Minibinder variants against bacterial riboflavin synthase

An aspartate stood out in this site on bacterial riboflavin synthase, a charged residue at the edge of a largely hydrophobic helix and its neighbouring loops. A 66-residue minibinder lay across that surface, mainly using its second and third helices. All structures and outcomes were computed rather than measured, so each statement about binding is a prediction from a modelled interface.

Target sequence: MFTGIVEGRGKVLRAESRGQGRRLLLEVPIDLTDVQVGDSININGVCLTVVEKKGQTLAVDLSSETLQKTVLGELREGDQVNLERALRVGDRLGGHIVTGHVDGIGVITERREEGDFLRLSIRVPGAVVKYVVQKGSIAIDGISLTANECRGEEVEITLIPYTIKKTTLINKKIGDRVNVEADILGKYVERMMNRGGEKPRGLDLSFLKEHGFIGGE

Starting binder sequence: MTPLESFKEMADKINKAIDKGADMIEVIKMFMDLLENFFGKISPEDPPEFAKMIVKIYLRIRKKFR

Predicted structure:
């Protein structure tokens, strides 16, 4: 389990084929003292297992399914990745509950710098966007973000300066692909709202409140 | 014990754990266990109370541990 608060950017030192899978060797910018072989780590929104640890490097194995269903198959030596350690005792939930199980691949369709902030629009597949709650949380490449606007399959996010500096999103351009994980809240709300055959688009906190899914405080 | 009664019992345990200052990892594990045990068991014909309880607990966790 993760929070979607990225701890830093790692660097791919090596990518080696392993049957139908791949092993990545990563240089990691964070303290690994409490990280052990067998621990979970989030890489660009994908929950992976540490298979080797040496100094400030980690190795992880990517299954063939991970290579097919995520953007991790695009990684090459020298590429940067978002990293987050699994939750530990005493940690805060600074973002939202992030599982590290990617729901789909999004495509950046708009990019605009607005002062010190970065605004992105991401086309999210219909099978995933139905779970996106407007003004709720979404994970993009493992980063917990607010879905400011949801219009059809387009989700708009805004990055604050801290997030821009700590993550790989500053380097993303129109046409680039990203891993998307919908908040588990939206998945449960969608299942309940599918009663009667049609659901409202753009699930948001106001909608949830209006229909009694969120108490009046 | 019915599925609804079992769900309510697990939900009550989560809320009590939060009240008693349980660690975030413990609370999230309990919450994920609740979801996993009842995933696919909530249908369009179930009372909306299940979804309301899930949403309330989730939002409580996010506020408590922020």
């Amino acid at each position: 389990m993760f929070t979607g608060i990225v701890e830093g950017r790692g660097k791919v030192l090596r990518a080696e084929s392993r049957g139908q899978g791949r092993r990545l060797l990563l240089e990691v910018p964070i303290d690994l003292t409490d990280v052990q072989v067998g621990d979970s780590i989030n890489i660009n929104g994908v929950c992976l297992t540490v298979v080797e640890k040496k100094g400030q490097t980690l190795a992880v194995d990517l299954s063939s399914e991970t290579l097919q269903k995520t953007v991790l198959g695009e990684l090459r030596e020298g590429d940067q990745v978002n990293l987050e350690r699994a939750l530990r005792v005493g940690d805060r939930l600074g973002g939202h509950i992030v599982t590290g199980h990617v729901d789909g691949i999004g495509v950046i369709t708009e990019r605009r710098e607005e002062g010190d902030f970065l605004r992105l629009s991401i086309r999210v597949p219909g099978a995933v966007v139905k779970y996106v709650v407007q003004k709720g949380s979404i994970a993009i490449d493992g980063i917990s973000l607010t879905a400011n606007e949801c219009r059809g399959e387009e989700v708009e996010i805004t990055l604050i300066p801290y997030t821009i500096k700590k993550t790989t999103l500053i380097n993303k351009k129109i046409g680039d692909r990203v891993n998307v994980e919908a908040d588990i809240l939206g998945k449960y709300v969608e299942r309940m709202m599918n009663r009667g055959g049609e659901k409202p688009r753009g699930l948001d906190l106001s909608f949830l409140k209006e229909h009694g899914f969120i108490g009046g405080e | 014990m019915t599925p609804l009664e079992s769900f309510k019992e697990m939900a009550d345990k989560i809320n009590k754990a939060i009240d008693k200052g349980a660690d975030m990892i413990e609370v999230i594990k309990m919450f994920m266990d609740l979801l996993e045990n009842f995933f696919g068991k909530i249908s369009p014909e179930d009372p909306p109370e299940f979804a309301k309880m899930i949403v309330k607990i989730y939002l409580r966790i996010r506020k408590k541990f922020r």

At the start, binder Tyr58 and Arg62 on helix 3 met that aspartate, target Asp183, while helix 2 reached target Met1, Tyr188 and the loop from Leu87 to Ile97. Each variant was made from the working design, the best so far, and compared with it. All mutations were in the binder.

1. I28P with F65Y ranked lower than the starting design. Binder Ile28 had rested against target Met1 and Ile97, and binder Phe65 had shared a backbone hydrogen bond with target Leu93. The variant could not be placed reliably, leaving its contacts unknown. Proline may have disrupted helix 2, although the mutations were not tested separately.

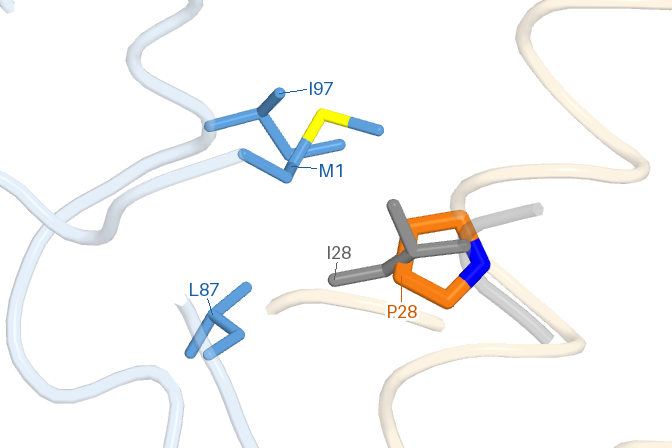
I28P near target Met1, Leu87 and Ile97, with the old side chain gray, the new one orange and target residues blue. In every panel, a dashed line is a polar contact in that particular model; a bond that most other predictions lack is treated as absent in the text.

2. F39V with V55I left predicted binding unchanged. Valine at loop position 39 kept the contact with target Tyr188 and added Arg191. Isoleucine at 55 retained target Leu185 and Phe213 and also reached Val189. The added contacts brought no net benefit, and neither mutation was kept.

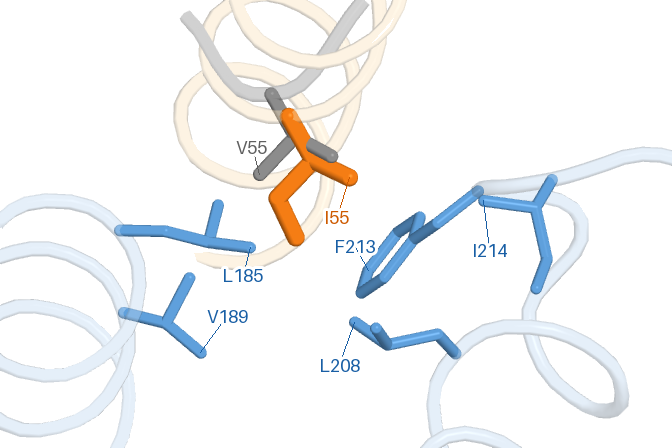
V55I among target Leu185, Val189, Phe213 and Ile214.

3. L35E ranked level with the starting design. Like leucine, the glutamate on helix 2 lay against target Tyr188, and it also formed a hydrogen bond to that residue. The bond may only have repaid the cost of partly shielding a charge from water. The binder kept Leu35.

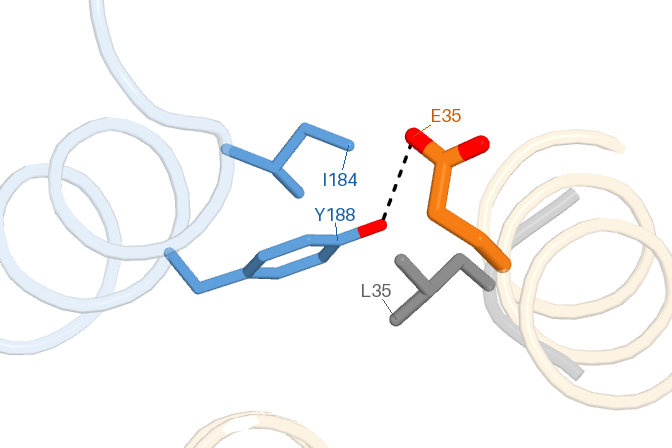
L35E beside target Ile184 and Tyr188.

4. F39D was predicted to bind more tightly and became the working design. Phenylalanine had leaned on target Tyr188, whereas aspartate only grazed target Arg191. Elsewhere, binder Tyr58 gained a hydrogen bond to the backbone of target Ile97, and binder Asp23 lost target Val89 and Gly90. A negative charge near the arginine plausibly helped, though so faint a contact did not fully explain the gain.

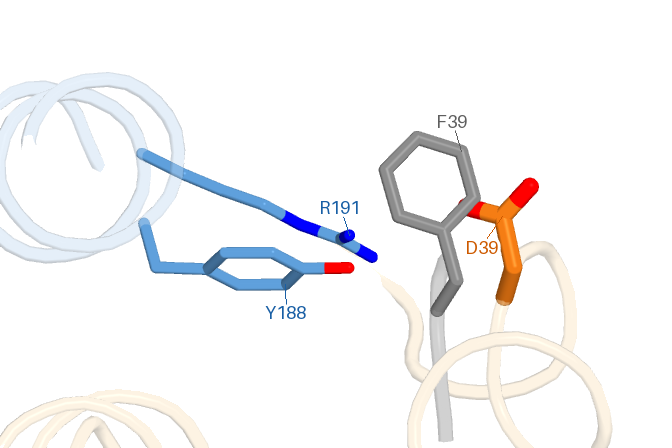
F39D with target Tyr188 and Arg191.

5. I25V with K52E made no appreciable difference to predicted affinity. The shorter side chain at 25 held target Leu87 and Arg88 but lost Val89. Lysine at 52 had touched target Phe213, while glutamate found no lasting partner. The binder shifted and shed other helix 3 contacts, but its Asp23 regained target Val89 and Gly90, perhaps compensating. The pair was set aside.

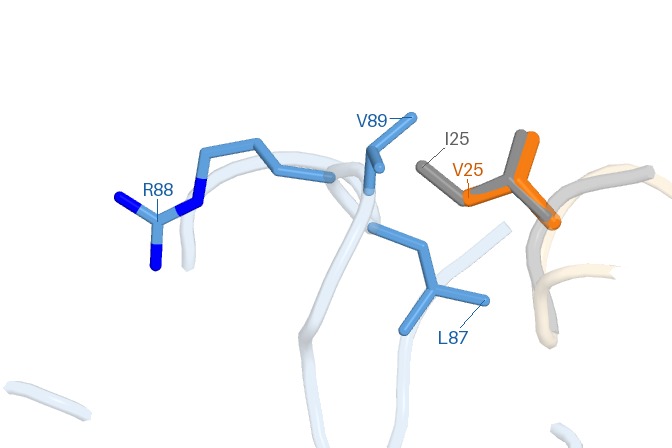
I25V beside target Leu87, Arg88 and Val89.

6. P44E with F65V ranked far lower. Position 44 merely brushed target Arg195 before and after. Valine at 65 touched target Leu93 but lacked the earlier backbone hydrogen bond, and binder Met24 lost target Asp91, Arg92 and Leu93. Valine suits helices poorly and may have disturbed the end of helix 3, though a contribution from P44E could not be excluded.

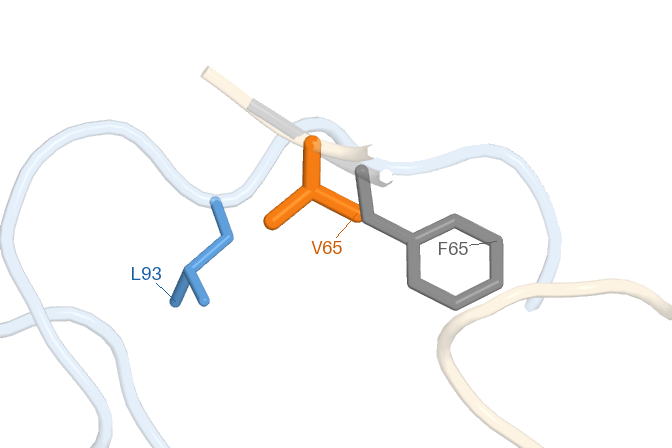
F65V next to target Leu93.

7. With R66Q, predicted binding was unchanged. The binder's terminal arginine had only skimmed target Arg92 and Leu93, and glutamine made a hydrogen bond to Arg92 through its backbone, which requires no particular side chain. Other contacts were both gained and lost, and the working design retained Arg66.

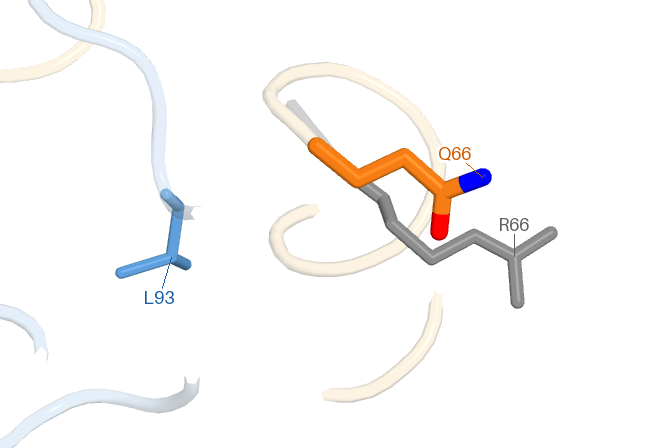
R66Q near target Leu93.

8. L35Y with F65Y ranked about the same as the working design. Tyrosine at 35 lay against target Tyr188 as leucine had, and tyrosine at 65 preserved the backbone hydrogen bond with target Leu93. Both positions apparently had room for the larger side chain, but the pair was not adopted.

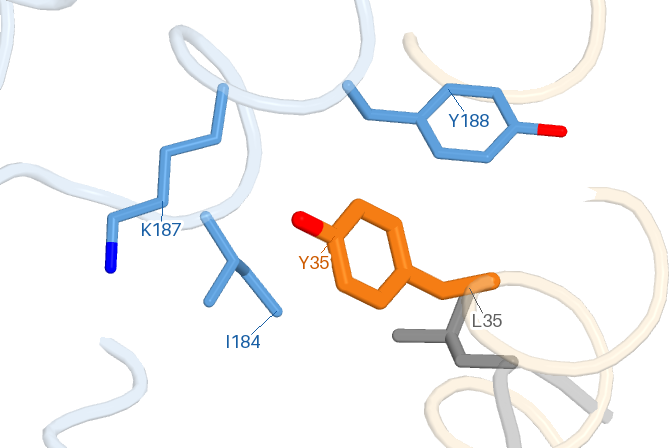
L35Y alongside target Ile184, Lys187 and Tyr188.

9. Y58R sharply decreased predicted affinity. Tyrosine had nestled against target Ile97, Ile184 and Leu185, hydrogen bonding to Asp183 and the Ile97 backbone. Arginine formed a salt bridge with Asp183 but kept only Leu185 of those hydrophobic partners. The binder moved, its Ile54 leaving target Tyr188 and its Val55 leaving target Leu185. Charge pairing seemingly could not replace a ring that filled hydrophobic space while presenting a hydroxyl.

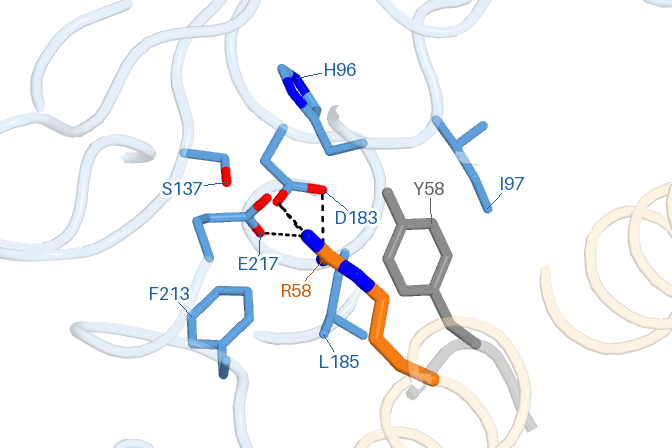
Y58R among target residues including Ile97, Asp183 and Leu185.

10. I28Y with L35E was predicted to bind far more weakly. Isoleucine had contacted target Met1 and Ile97, and leucine target Tyr188, but the variant gave no dependable bound arrangement. Since L35E alone had been neutral in the starting design, the likelier cause was a tyrosine too bulky for position 28.

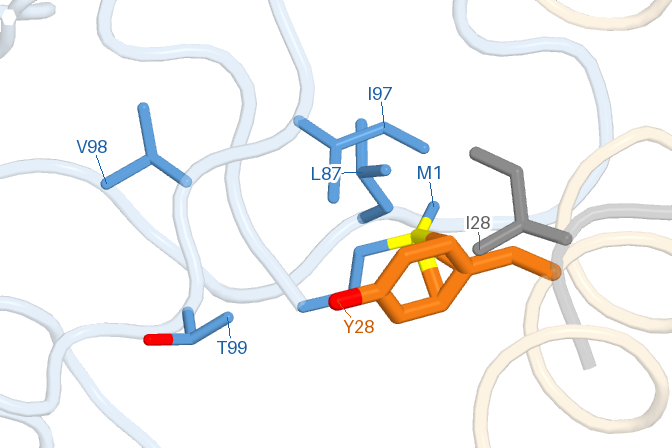
I28Y near target Met1, Leu87, Ile97, Val98 and Thr99.

11. M24L with F65Y improved predicted binding, and both mutations joined F39D in the working design. Leucine on helix 2 kept methionine's contacts with target Leu87, Arg92 and Leu93, dropping Asp91. Tyrosine at 65 maintained the backbone bond to target Leu93, and binder Asp23 recovered target Val89 and Gly90. The less flexible leucine may have fitted this loop better, but neither mutation was tested alone.

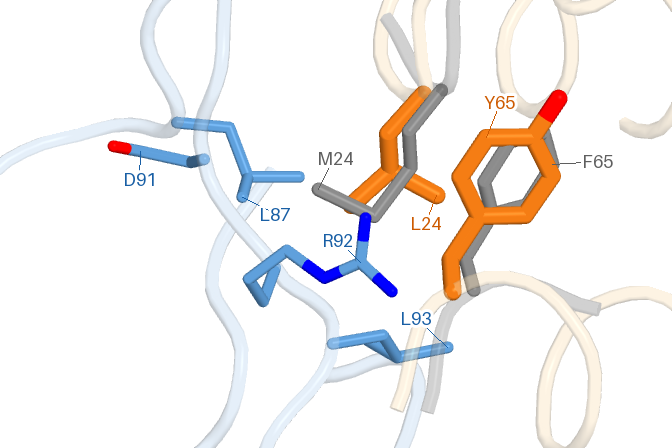
M24L and F65Y with target Leu87, Asp91, Arg92 and Leu93.

12. F31N with M32S reduced predicted binding. Phenylalanine had covered target Ile97 and Ile184, whereas asparagine made no persistent contact. Methionine had sat against target Met1, which serine scarcely reached. These smaller, polar side chains on helix 2 probably left a hydrophobic patch uncovered, though their separate effects were unknown.

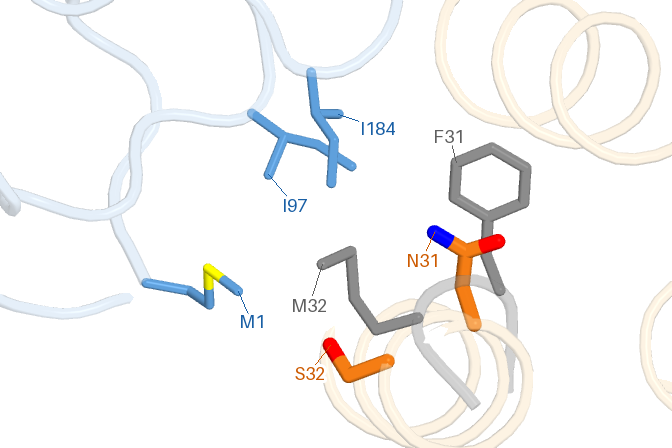
F31N and M32S facing target Met1, Ile97 and Ile184.

13. R62Y with Y65R ranked much lower. Arginine at 62 had contacted target Leu93 and His96, with a hydrogen bond to Ser137 and a salt bridge to Asp183; tyrosine just grazed target Gly95. Arginine at 65 touched target Leu93 and bonded to the Gly95 backbone, but lost the backbone bond with Leu93. Binder Leu24 also left its target loop partners. New contacts elsewhere apparently could not offset these losses, and either mutation could have been responsible.

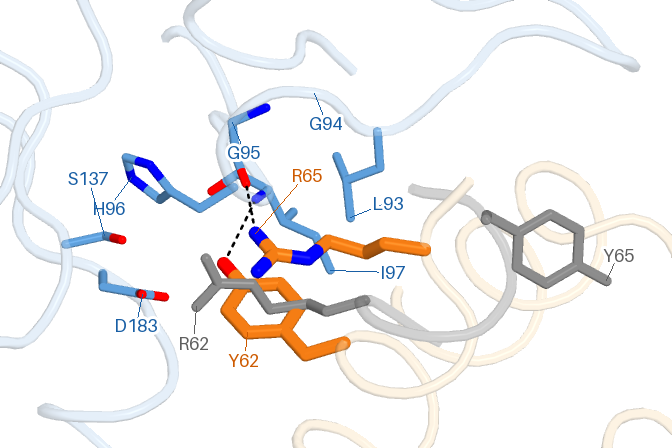
R62Y and Y65R near target Leu93, Gly95, His96, Ser137 and Asp183.

14. After I25M and F38V, predicted affinity stayed about the same. Methionine at 25 met target Leu87, Arg88 and Val89 just as isoleucine had, while neither residue at 38 engaged the target consistently. The matching contacts fitted the neutral result, and neither mutation was carried forward.

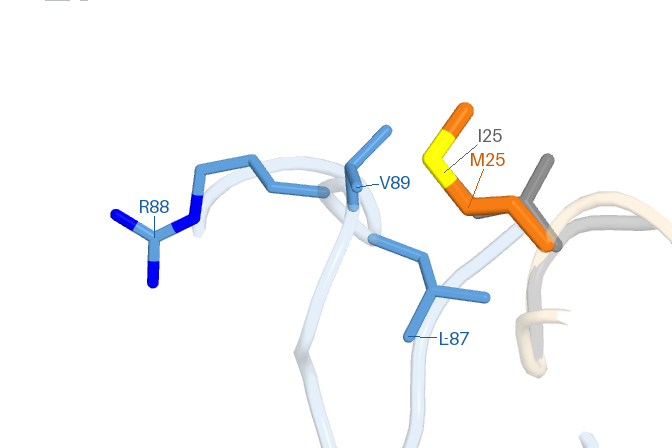
I25M beside target Leu87, Arg88 and Val89.

15. P47G with L59F increased predicted affinity, and both entered the working design. Leucine at 59 had only brushed target Leu185 and Phe213, whereas phenylalanine settled against Leu185, Leu205 and Ile214. Proline at 47 had lacked a stable partner, and glycine lightly touched target Met192 and Met193. Fuller hydrophobic packing by the ring was a plausible explanation, but glycine may also have let helix 3 adjust, since contacts changed elsewhere too.

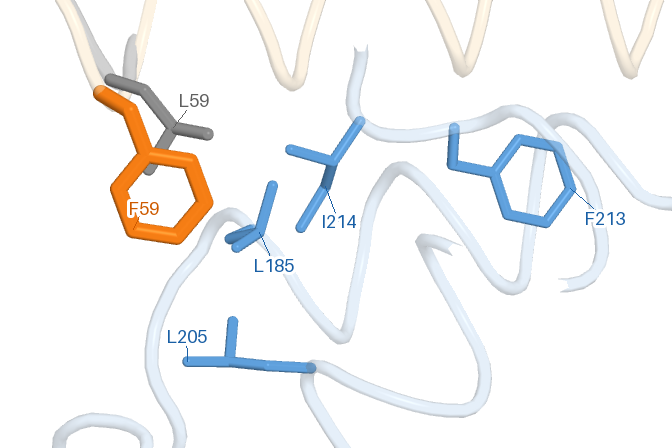
L59F among target Leu185, Leu205, Phe213 and Ile214.

16. I28V with P48I was predicted to bind more weakly. Valine at 28 still reached target Met1 and Ile97, while isoleucine at 48 lost the contact proline had made with target Met193. Looser filling by valine, the loss of proline early in helix 3, or both could have accounted for the decline.

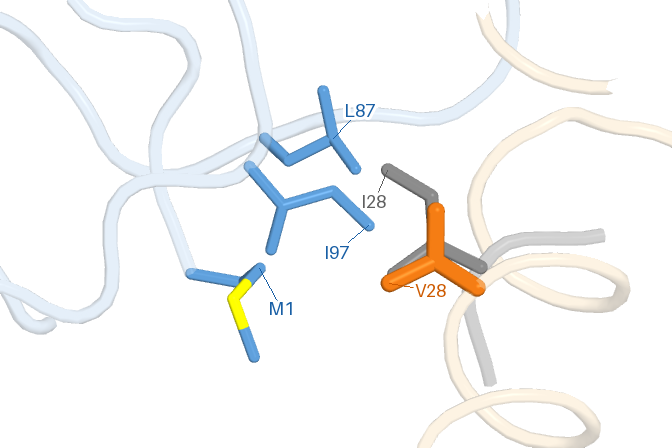
I28V near target Met1, Leu87 and Ile97.

17. I25V alone left predicted binding unchanged and was not kept. As in variant 5, valine retained target Leu87 and Arg88 but gave up Val89. Binder Lys52 also lost target Gly212. Neither contact appeared essential.

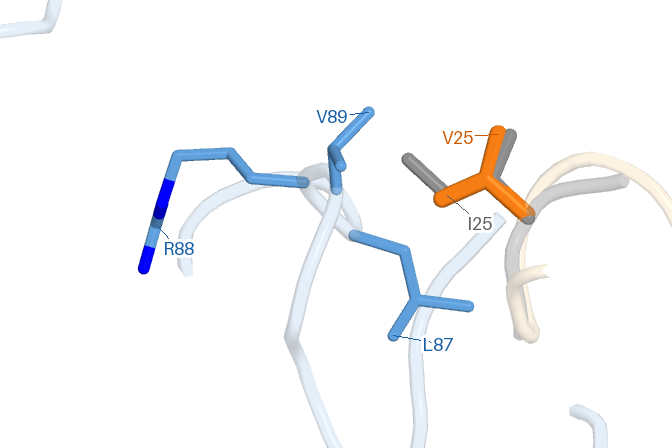
I25V with target Leu87, Arg88 and Val89.

The best design overall was variant 15, which carried M24L, F39D, P47G, L59F and F65Y. It ranked far higher than the start, and its interface was predicted with confidence.

Final binder sequence: MTPLESFKEMADKINKAIDKGADLIEVIKMFMDLLENFDGKISPEDGPEFAKMIVKIYFRIRKKYR

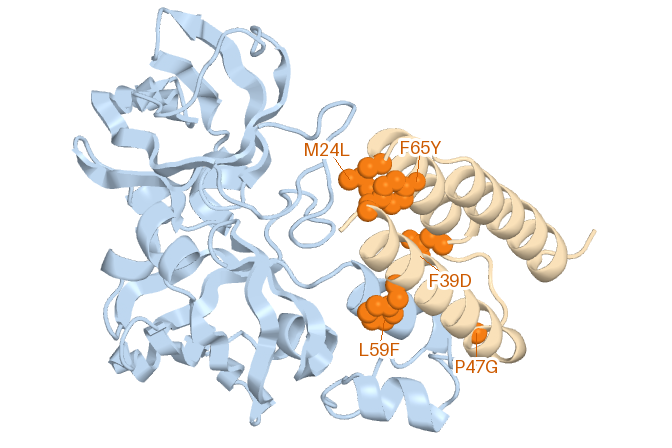
The whole final complex, with the target pale blue, the binder pale orange and side chains that differ from the start as orange spheres.

On binder helix 2, the predictions favored a hydrophobic face: Leu24 against target Leu87 and Leu93, and Ile28, Phe31 and Met32 over target Met1, Ile97 and Ile184. In the following loop they favored an acidic Asp39, which formed a salt bridge with target Arg191 in the final model. On helix 3 they favored Tyr58 bonded to target Asp183, Phe59 against target Leu185, Leu205 and Ile214, and Arg62 bonded to target Gly95 and Ser137. An aromatic residue at 65 went with the backbone bond to target Leu93.

Binder positions 25, 35 and 66 tolerated the single mutations tried there. The clearest change to avoid was arginine at 58. On the less certain evidence of paired mutations, the predictions also disfavored proline, tyrosine and possibly valine at 28, small polar residues at 31 and 32, tyrosine at 62, and valine or arginine at 65.